Scientist: The target is an archaeal FeoA-like domain protein, associated with ferrous iron transport: MMPLTIVTEGGECKVRSVRKTKTAPRLREMGFVDTAPLKVLSCNSAGVIVDLNGVRLALCRELASQIMVSC

The starting nanobody, numbered sequentially along its chain, is: QVQLQESGGGLVQAGGSLRLSCAASGRTSSINIVGWFRQAPGKEREFVAAVRMRSGDTYNADSVKGRFTISRDNAKNTVSLQMNSLKPEDTAVYYCAASLRKYSGSKPFAYWGQGTQVTVSS

Predicted complex (target, then binder):
């Protein structure tokens, strides 16, 4: 289990959890819930672009670091 | 190909410190991220800390924030994990792992060391 920010582009993962922060409920509402399939489309120091259940989402680095995945 | 070798593990009393080192060899210029993972008996392997080799950006698991510091030395192709204020629950086999900048598979960390045992006695 690792933070989304360290997944290499092209990585295919499943969401495992979100960190217990004040943004956690919103991240879960966006679909970052256990077992949700996720593919990293782009990753750099500013953030990541993912495909989450077929929806492309851009996350800043701070938010992305709160999402734990398994690949 | 990249090869990783961990060192610095051992037995230490609670409250003590250890410094782990990961030496990388082979095609090291293609490394993107080096991370430390650990696995305790009966538990899944878990993320500890990582560093992005080009930027120096670091990432720490919540369980080790404020106690562990990851650092890099690009000239020596090494990554270190300074572990302070050690607790018995830090007891595990610690693994160094690397990802490459041109990764096309589903596995983000393709290269792993053999692991080094860290044991923290109470």

How does it sit?

Colleague: All structures and outcomes here are computed, not measured. Binder Ile33, Phe37, Phe47 and Phe109 cover a hydrophobic patch formed by target Met2, Pro3 and Ile6. CDR2 meets target Thr5 and Arg61, CDR3 reaches target Val7, Thr8 and Cys71, and framework Asp62 pairs with target Arg19.

Scientist: Is Ile33Val+Ser55Asp+Ser106Gly in the binder expected to increase affinity?

Colleague: No, a decrease is expected, so the start remains the parent. CDR1's Ile33 rests on target Ile6, while the serines contribute little contact. The variant has no reliable pose to explain the drop.

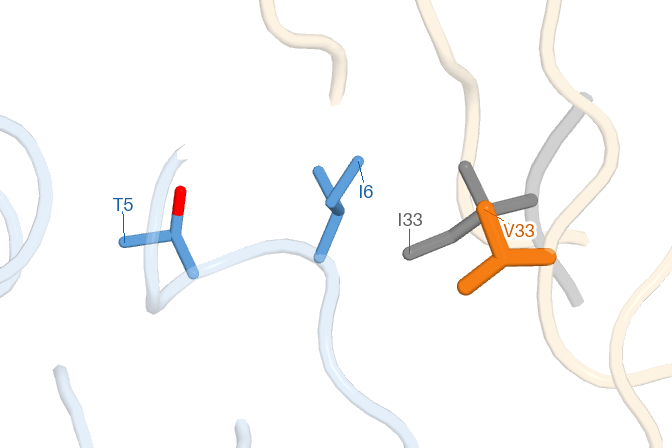
Ile33Val beside target Thr5 and Ile6, with old side chains gray, new ones orange and target residues blue. Dashes in these pictures mark polar contacts in a single prediction; a bond that most other predictions lack is treated as absent in the text.

Scientist: How should Asn32Glu+Ile33Val+Tyr103Ser rank against the parent?

Colleague: Far above it in predicted binding, making it the new parent. In CDR3, Tyr103 only leans on target Thr8, whereas Ser103 hydrogen-bonds to Thr8 and the Glu9 backbone and fits against Gly10. Binder Glu32 and Leu100 also engage Thr8, and Val33 keeps the Ile6 contact. A small polar residue plausibly lets the loop approach closer, though three changes share the credit.

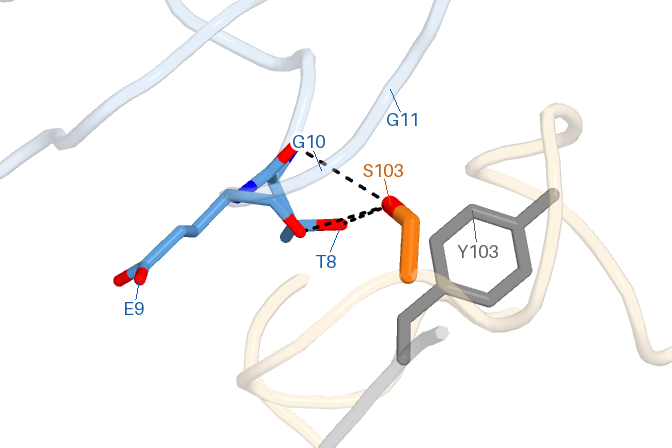
Tyr103Ser beside target Thr8 through Gly11.

Scientist: Would Leu100Phe+Ser103Lys+Phe109Asp improve our hit?

Colleague: No, a large setback is predicted, with no dependable pose. These CDR3 changes remove Ser103's hydroxyl and put a charge where Phe109 covers target Met2 and Ile6. Either could be costly.

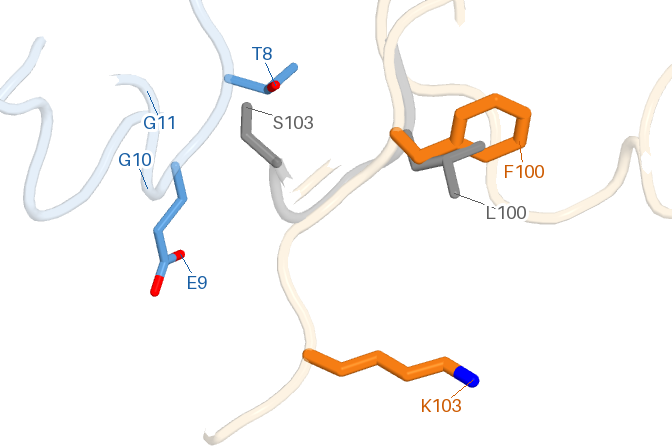
Ser103Lys and Leu100Phe, laid onto the parent's pose, near target Thr8 through Gly11.

Scientist: Does Asp57Ser+Ser103Tyr make a better or worse binder?

Colleague: Worse, by prediction. CDR2 loses Asp57's salt bridge to target Arg61. Tyrosine still touches target Gly10, but the hydrogen bonds from binder positions 100 and 103 disappear.

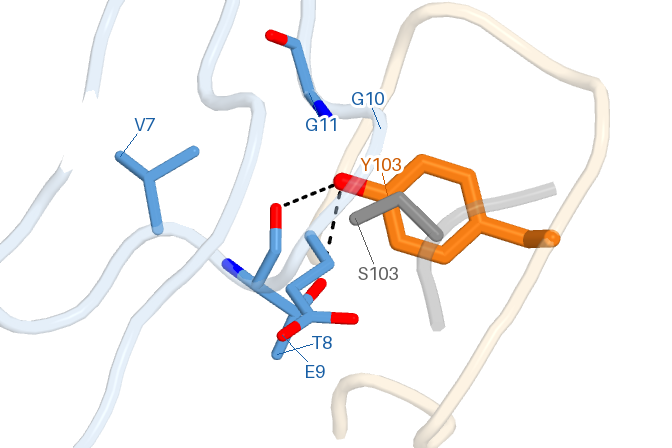
Ser103Tyr beside target Val7 through Gly11.

Scientist: Does binding rise after Asp57Gln+Ser106Pro+Pro108Thr?

Colleague: No, predicted binding falls. Gln57 reduces the salt bridge with target Arg61 to a hydrogen bond, while Thr108 keeps proline's contacts. In CDR3, Pro106 loses serine's backbone bond to target Glu12, perhaps because proline has no amide hydrogen.

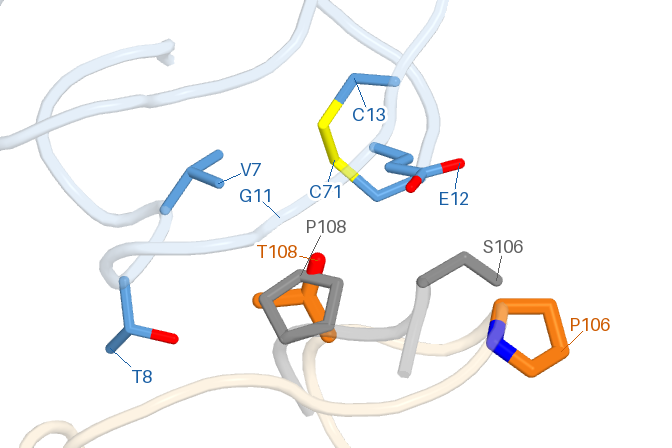
Pro108Thr and Ser106Pro near target Val7, Glu12 and Cys71.

Scientist: Should we expect higher affinity from Ala50Val+Asp57Glu?

Colleague: No, lower is expected. CDR2's Val50 still touches target Ile6, and Glu57 still pairs with Arg61. However, binder Arg52 now sits near that like-charged arginine, and Tyr59 leaves target Thr5. The larger side chains may disturb the fit.

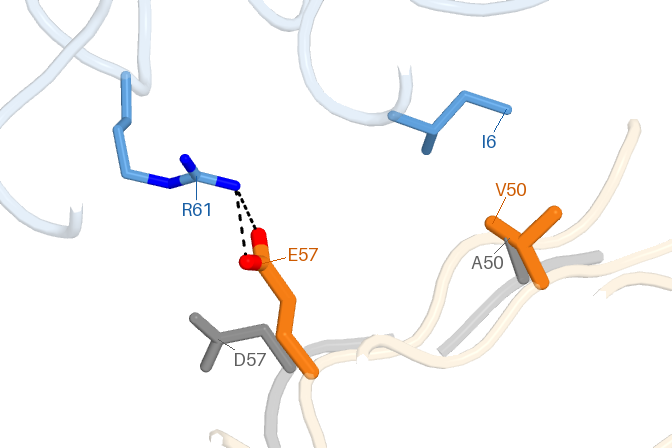
Asp57Glu and Ala50Val with target Ile6 and Arg61.

Scientist: Where does Val33Ile+Lys102Arg+Ser103Tyr rank?

Colleague: Below the parent in predicted binding. Ile33 adds contact with target Thr8, and CDR3's Arg102 gains a salt bridge to Glu9. Tyr103 bonds to the target Gly11 backbone, but the serine's network and Leu100's bond are lost again, which may outweigh those gains.

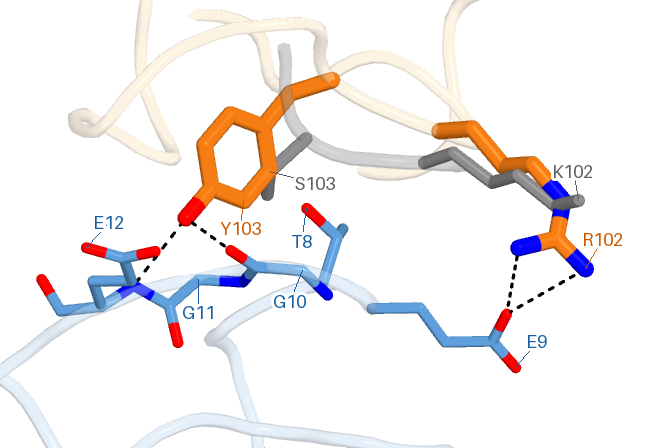
Ser103Tyr and Lys102Arg along target Thr8 through Glu12.

Scientist: Would swapping to Ala50Thr+Gly105Ala be an improvement?

Colleague: No, it is a major predicted setback, and no credible pose emerges. In the parent, Ala50 sits against target Ile6 and CDR3's Gly105 grazes Gly10. Either spot may lack room for more atoms.

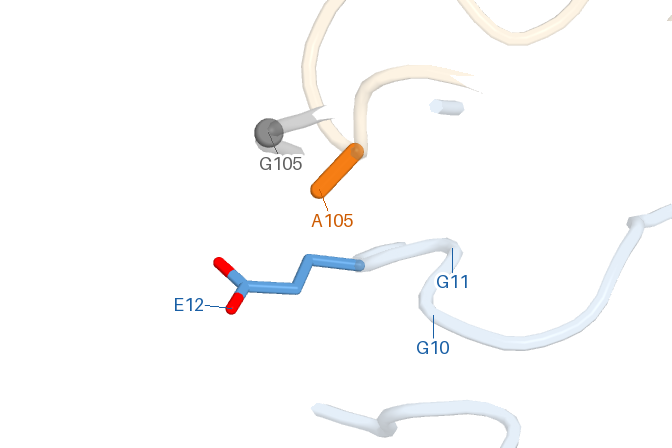
Gly105Ala near target Gly10 through Glu12.

Scientist: Is Arg52Ala+Ser103Ala better or worse?

Colleague: It is modelled as a worse binder. Ala52 gives up arginine's bond to the target Thr5 backbone, and binder Asp57 loses its salt bridge. Ala103 keeps the backbone pairing with target Glu9 but loses the bonds to Thr8, suggesting that smallness alone is insufficient.

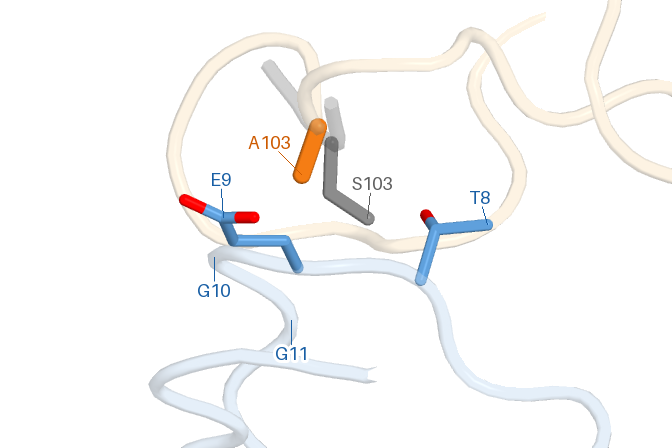
Ser103Ala beside target Thr8 through Gly11.

Scientist: Does Arg52Leu+Asp57Trp raise binding?

Colleague: Yes, predicted binding rises, and this becomes the parent. Leu52 trades the bond to target Thr5 for light contact with Thr5 and Ile6. Trp57 lies against target Arg61 without a salt bridge, and binder Tyr59 gains target Ser65. Removing a positive charge near Arg61 may help, though neither change is isolated.

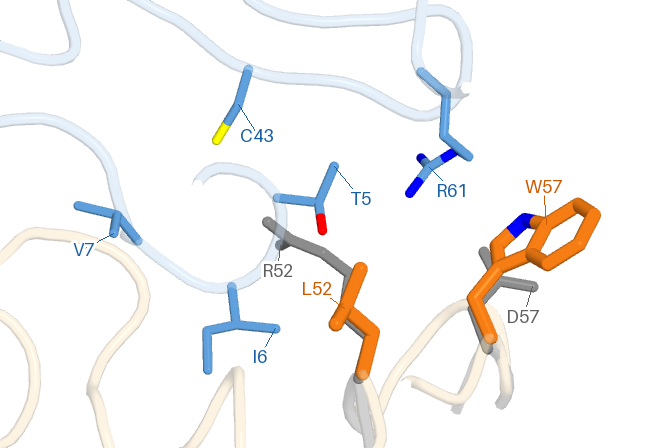
Arg52Leu and Asp57Trp near target Thr5, Ile6 and Arg61.

Scientist: Is Val33Leu+Arg101Thr expected to increase affinity?

Colleague: No, a steep decrease is expected, with no trustworthy pose. Val33 rests on target Ile6, while CDR3's Arg101 only brushes Thr8 and Glu9. Leucine's different branching may fit poorly, but the contacts cannot settle it.

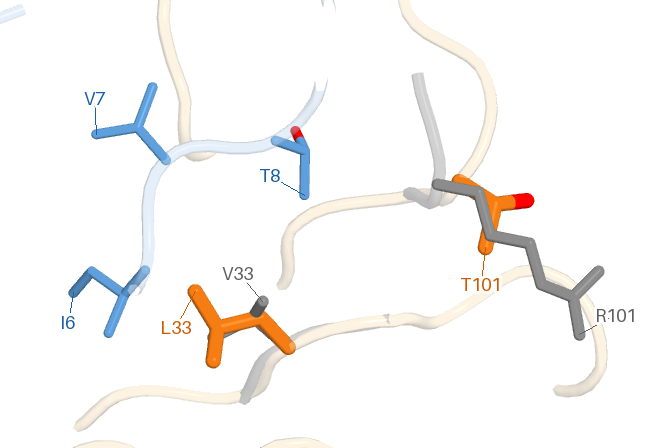
Val33Leu and Arg101Thr, overlaid on the parent's pose, near target Ile6 through Thr8.

Scientist: How does Leu100Phe+Ser103Gln+Phe109Val rank?

Colleague: Far below the parent in the predictions, again without a reliable pose. Glutamine may be too long to reproduce serine's bonds around target Thr8, and valine would cover less of Met2 and Ile6 than phenylalanine does.

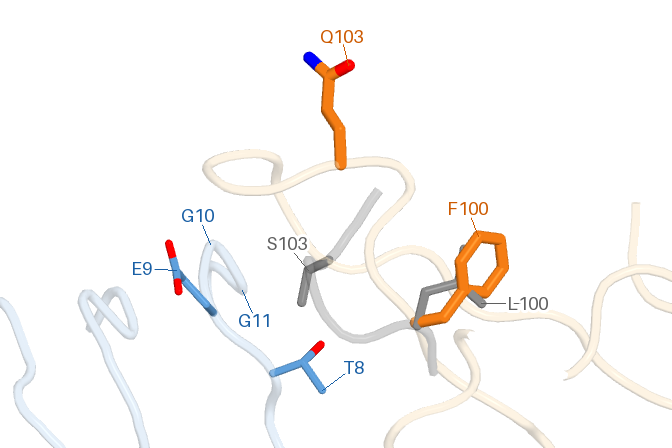
Ser103Gln and Leu100Phe, overlaid on the parent's pose, near target Thr8 through Gly11.

Scientist: Would Trp57Asp+Ser106Gly improve the hit?

Colleague: Yes, an improvement is predicted, and it is carried forward. Asp57 has no stable contact here, where tryptophan touches target Arg61. Gly106 keeps the backbone bond to target Glu12 but sheds serine's packing. These contacts don't explain the gain.

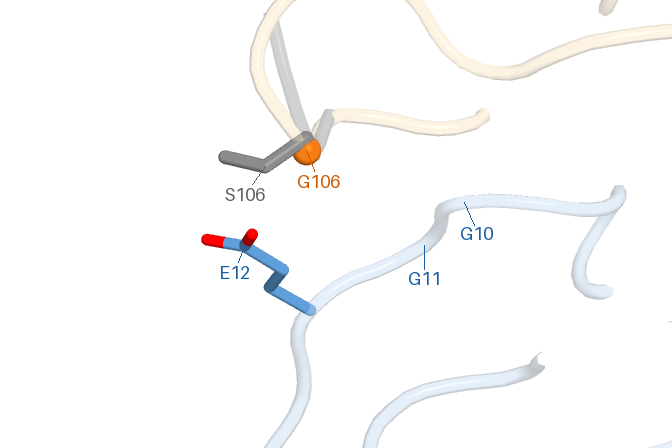
Ser106Gly beside target Gly10 through Glu12.

Scientist: Does Leu52Arg+Lys107Tyr give a better binder or a worse one?

Colleague: A much worse one, as modelled. Arg52 regains the bond to target Thr5 but gives up the packing that Leu52 now has on Ile6. CDR3's Tyr107 merely touches target Cys71, losing lysine's bond to the backbone of that terminal residue. Binder Ser103 also loses some bonds.

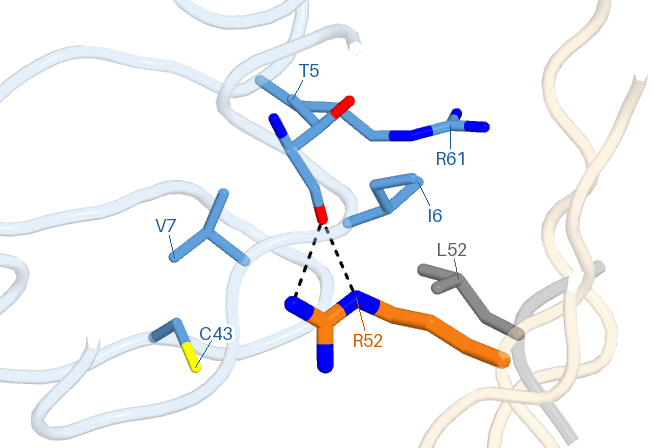
Leu52Arg near target Thr5, Ile6 and Arg61.

Scientist: Does binding rise with Ser99Gln+Ser103Arg+Phe109Ile?

Colleague: No, it is predicted to fall sharply, and the pose is uncertain. Both CDR3 serines sit against target Thr8, where longer side chains may crowd the loop. The ring over target Met2 and Ile6 is also gone.

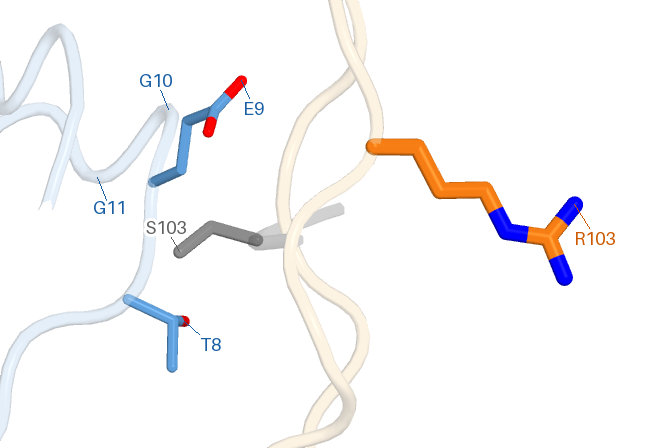
Ser103Arg, laid onto the parent's pose, near target Thr8 through Gly11.

Scientist: Should Gly106Asn+Lys107Trp increase affinity?

Colleague: No, a large decrease is expected. Trp107 touches target Met2 and Cys71, but the bonds from both positions to the Glu12 and Cys71 backbones vanish. Added bulk seems a poor substitute for them.

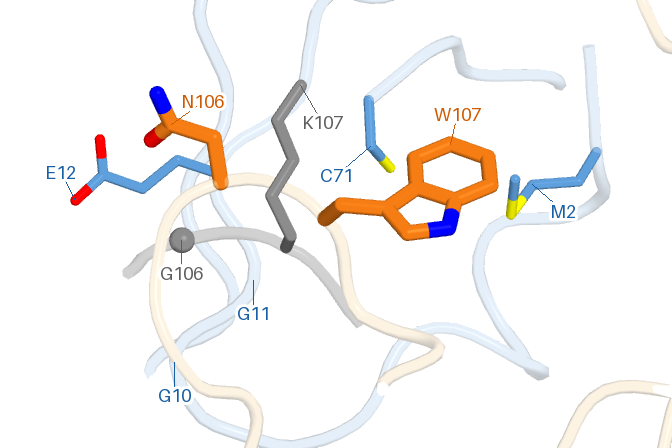
Gly106Asn and Lys107Trp near target Met2, Glu12 and Cys71.

Scientist: Where should Ser55Asp+Lys102Val rank?

Colleague: Above the parent in predicted binding, so it takes over. CDR2's position 55 goes from no lasting contact to a salt bridge with target Arg61. Val102 only skims target Glu9, which lysine lies against, but binder Arg101 gains a backbone pairing with it. Ser103 loses some bonds to the target backbone, evidently a tolerable trade.

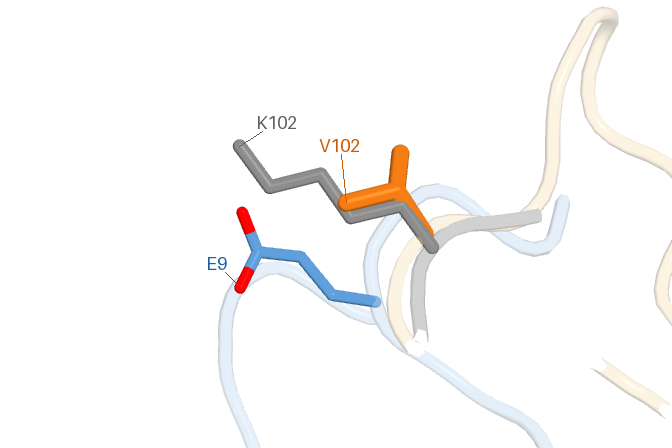
Lys102Val beside target Glu9.

Scientist: Would Leu52Arg+Val102Lys be an improvement?

Colleague: No, a large setback is predicted. Lys102 returns to target Glu9 and Ser103 recovers those bonds. Arg52, however, trades packing on target Ile6 for the Thr5 bond and sits close to Arg61. Both designs restoring this arginine fare much worse, so repulsion or lost hydrophobic contact may be responsible.

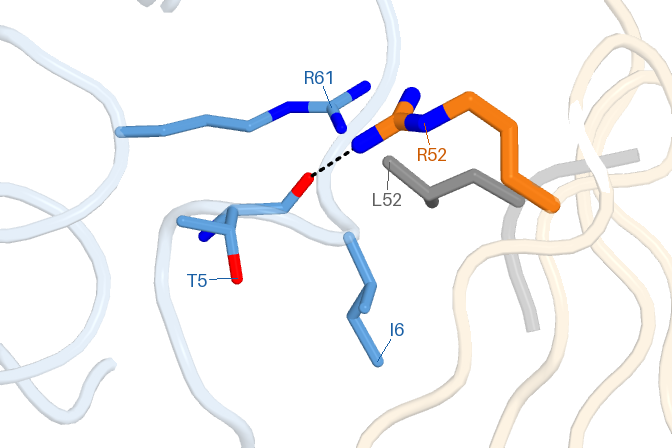
Leu52Arg with target Thr5, Ile6 and Arg61.

Scientist: Is Leu100Ile+Phe109Met a better or worse binder?

Colleague: Much worse, by prediction. Both residues keep their contacts, and the loop gains others at target Gly10. Yet Ser103 loses its bonds to target Thr8 and Arg101 its pairing with Glu9, suggesting that even conservative changes can shift CDR3.

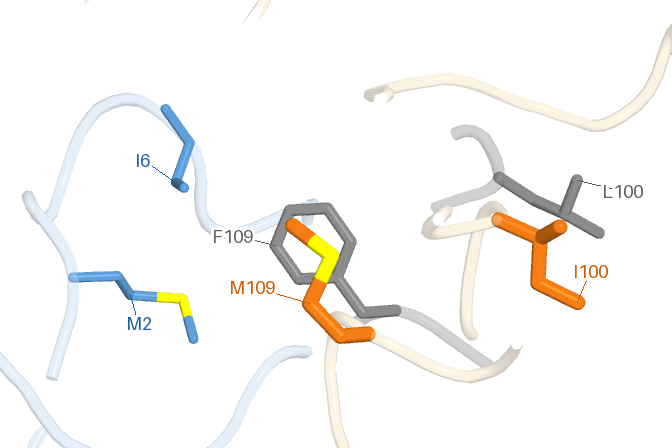
Phe109Met and Leu100Ile near target Met2 and Ile6.

Scientist: Which design is best overall?

Colleague: The one carrying Asn32Glu+Ile33Val+Arg52Leu+Ser55Asp+Lys102Val+Tyr103Ser+Ser106Gly. It has a confident modelled interface and is predicted to bind far better than the start: QVQLQESGGGLVQAGGSLRLSCAASGRTSSIEVVGWFRQAPGKEREFVAAVLMRDGDTYNADSVKGRFTISRDNAKNTVSLQMNSLKPEDTAVYYCAASLRVSSGGKPFAYWGQGTQVTVSS

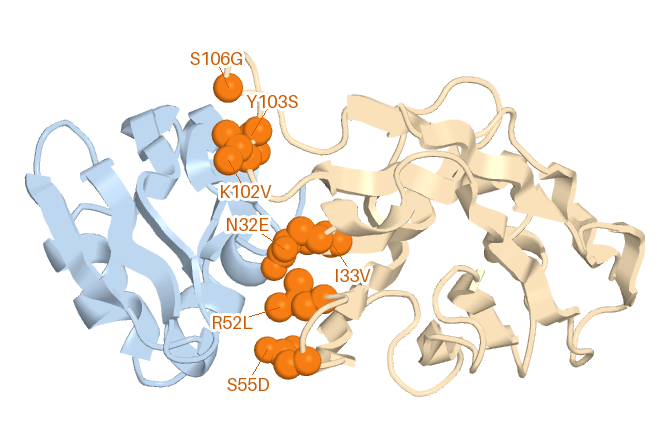
The final complex, with the target pale blue, the binder pale orange and changed side chains as orange spheres.

Scientist: What does this target want from a binder?

Colleague: The predictions favor hydrophobic cover over target Met2, Pro3 and Ile6, supplied by binder Val33, Phe37, Phe47, Ala50, Leu52, Tyr59 and Phe109. They favor acids facing the target's arginines: Asp55 and Asp57 both pair with Arg61 in the final design, and Asp62 with Arg19.

Along target Thr8 through Glu12, they favor a close-fitting CDR3, with a small hydroxyl side chain at 103, glycine at 105 and 106, and backbone bonds from 100, 101 and 106. Lys107 and Pro108 hold the target's C-terminal end.

They disfavor arginine at 52, larger residues at 50 or 103, aromatics at 107, and replacing Leu100 or Phe109. Since the changes come in groups, each individual preference remains an inference.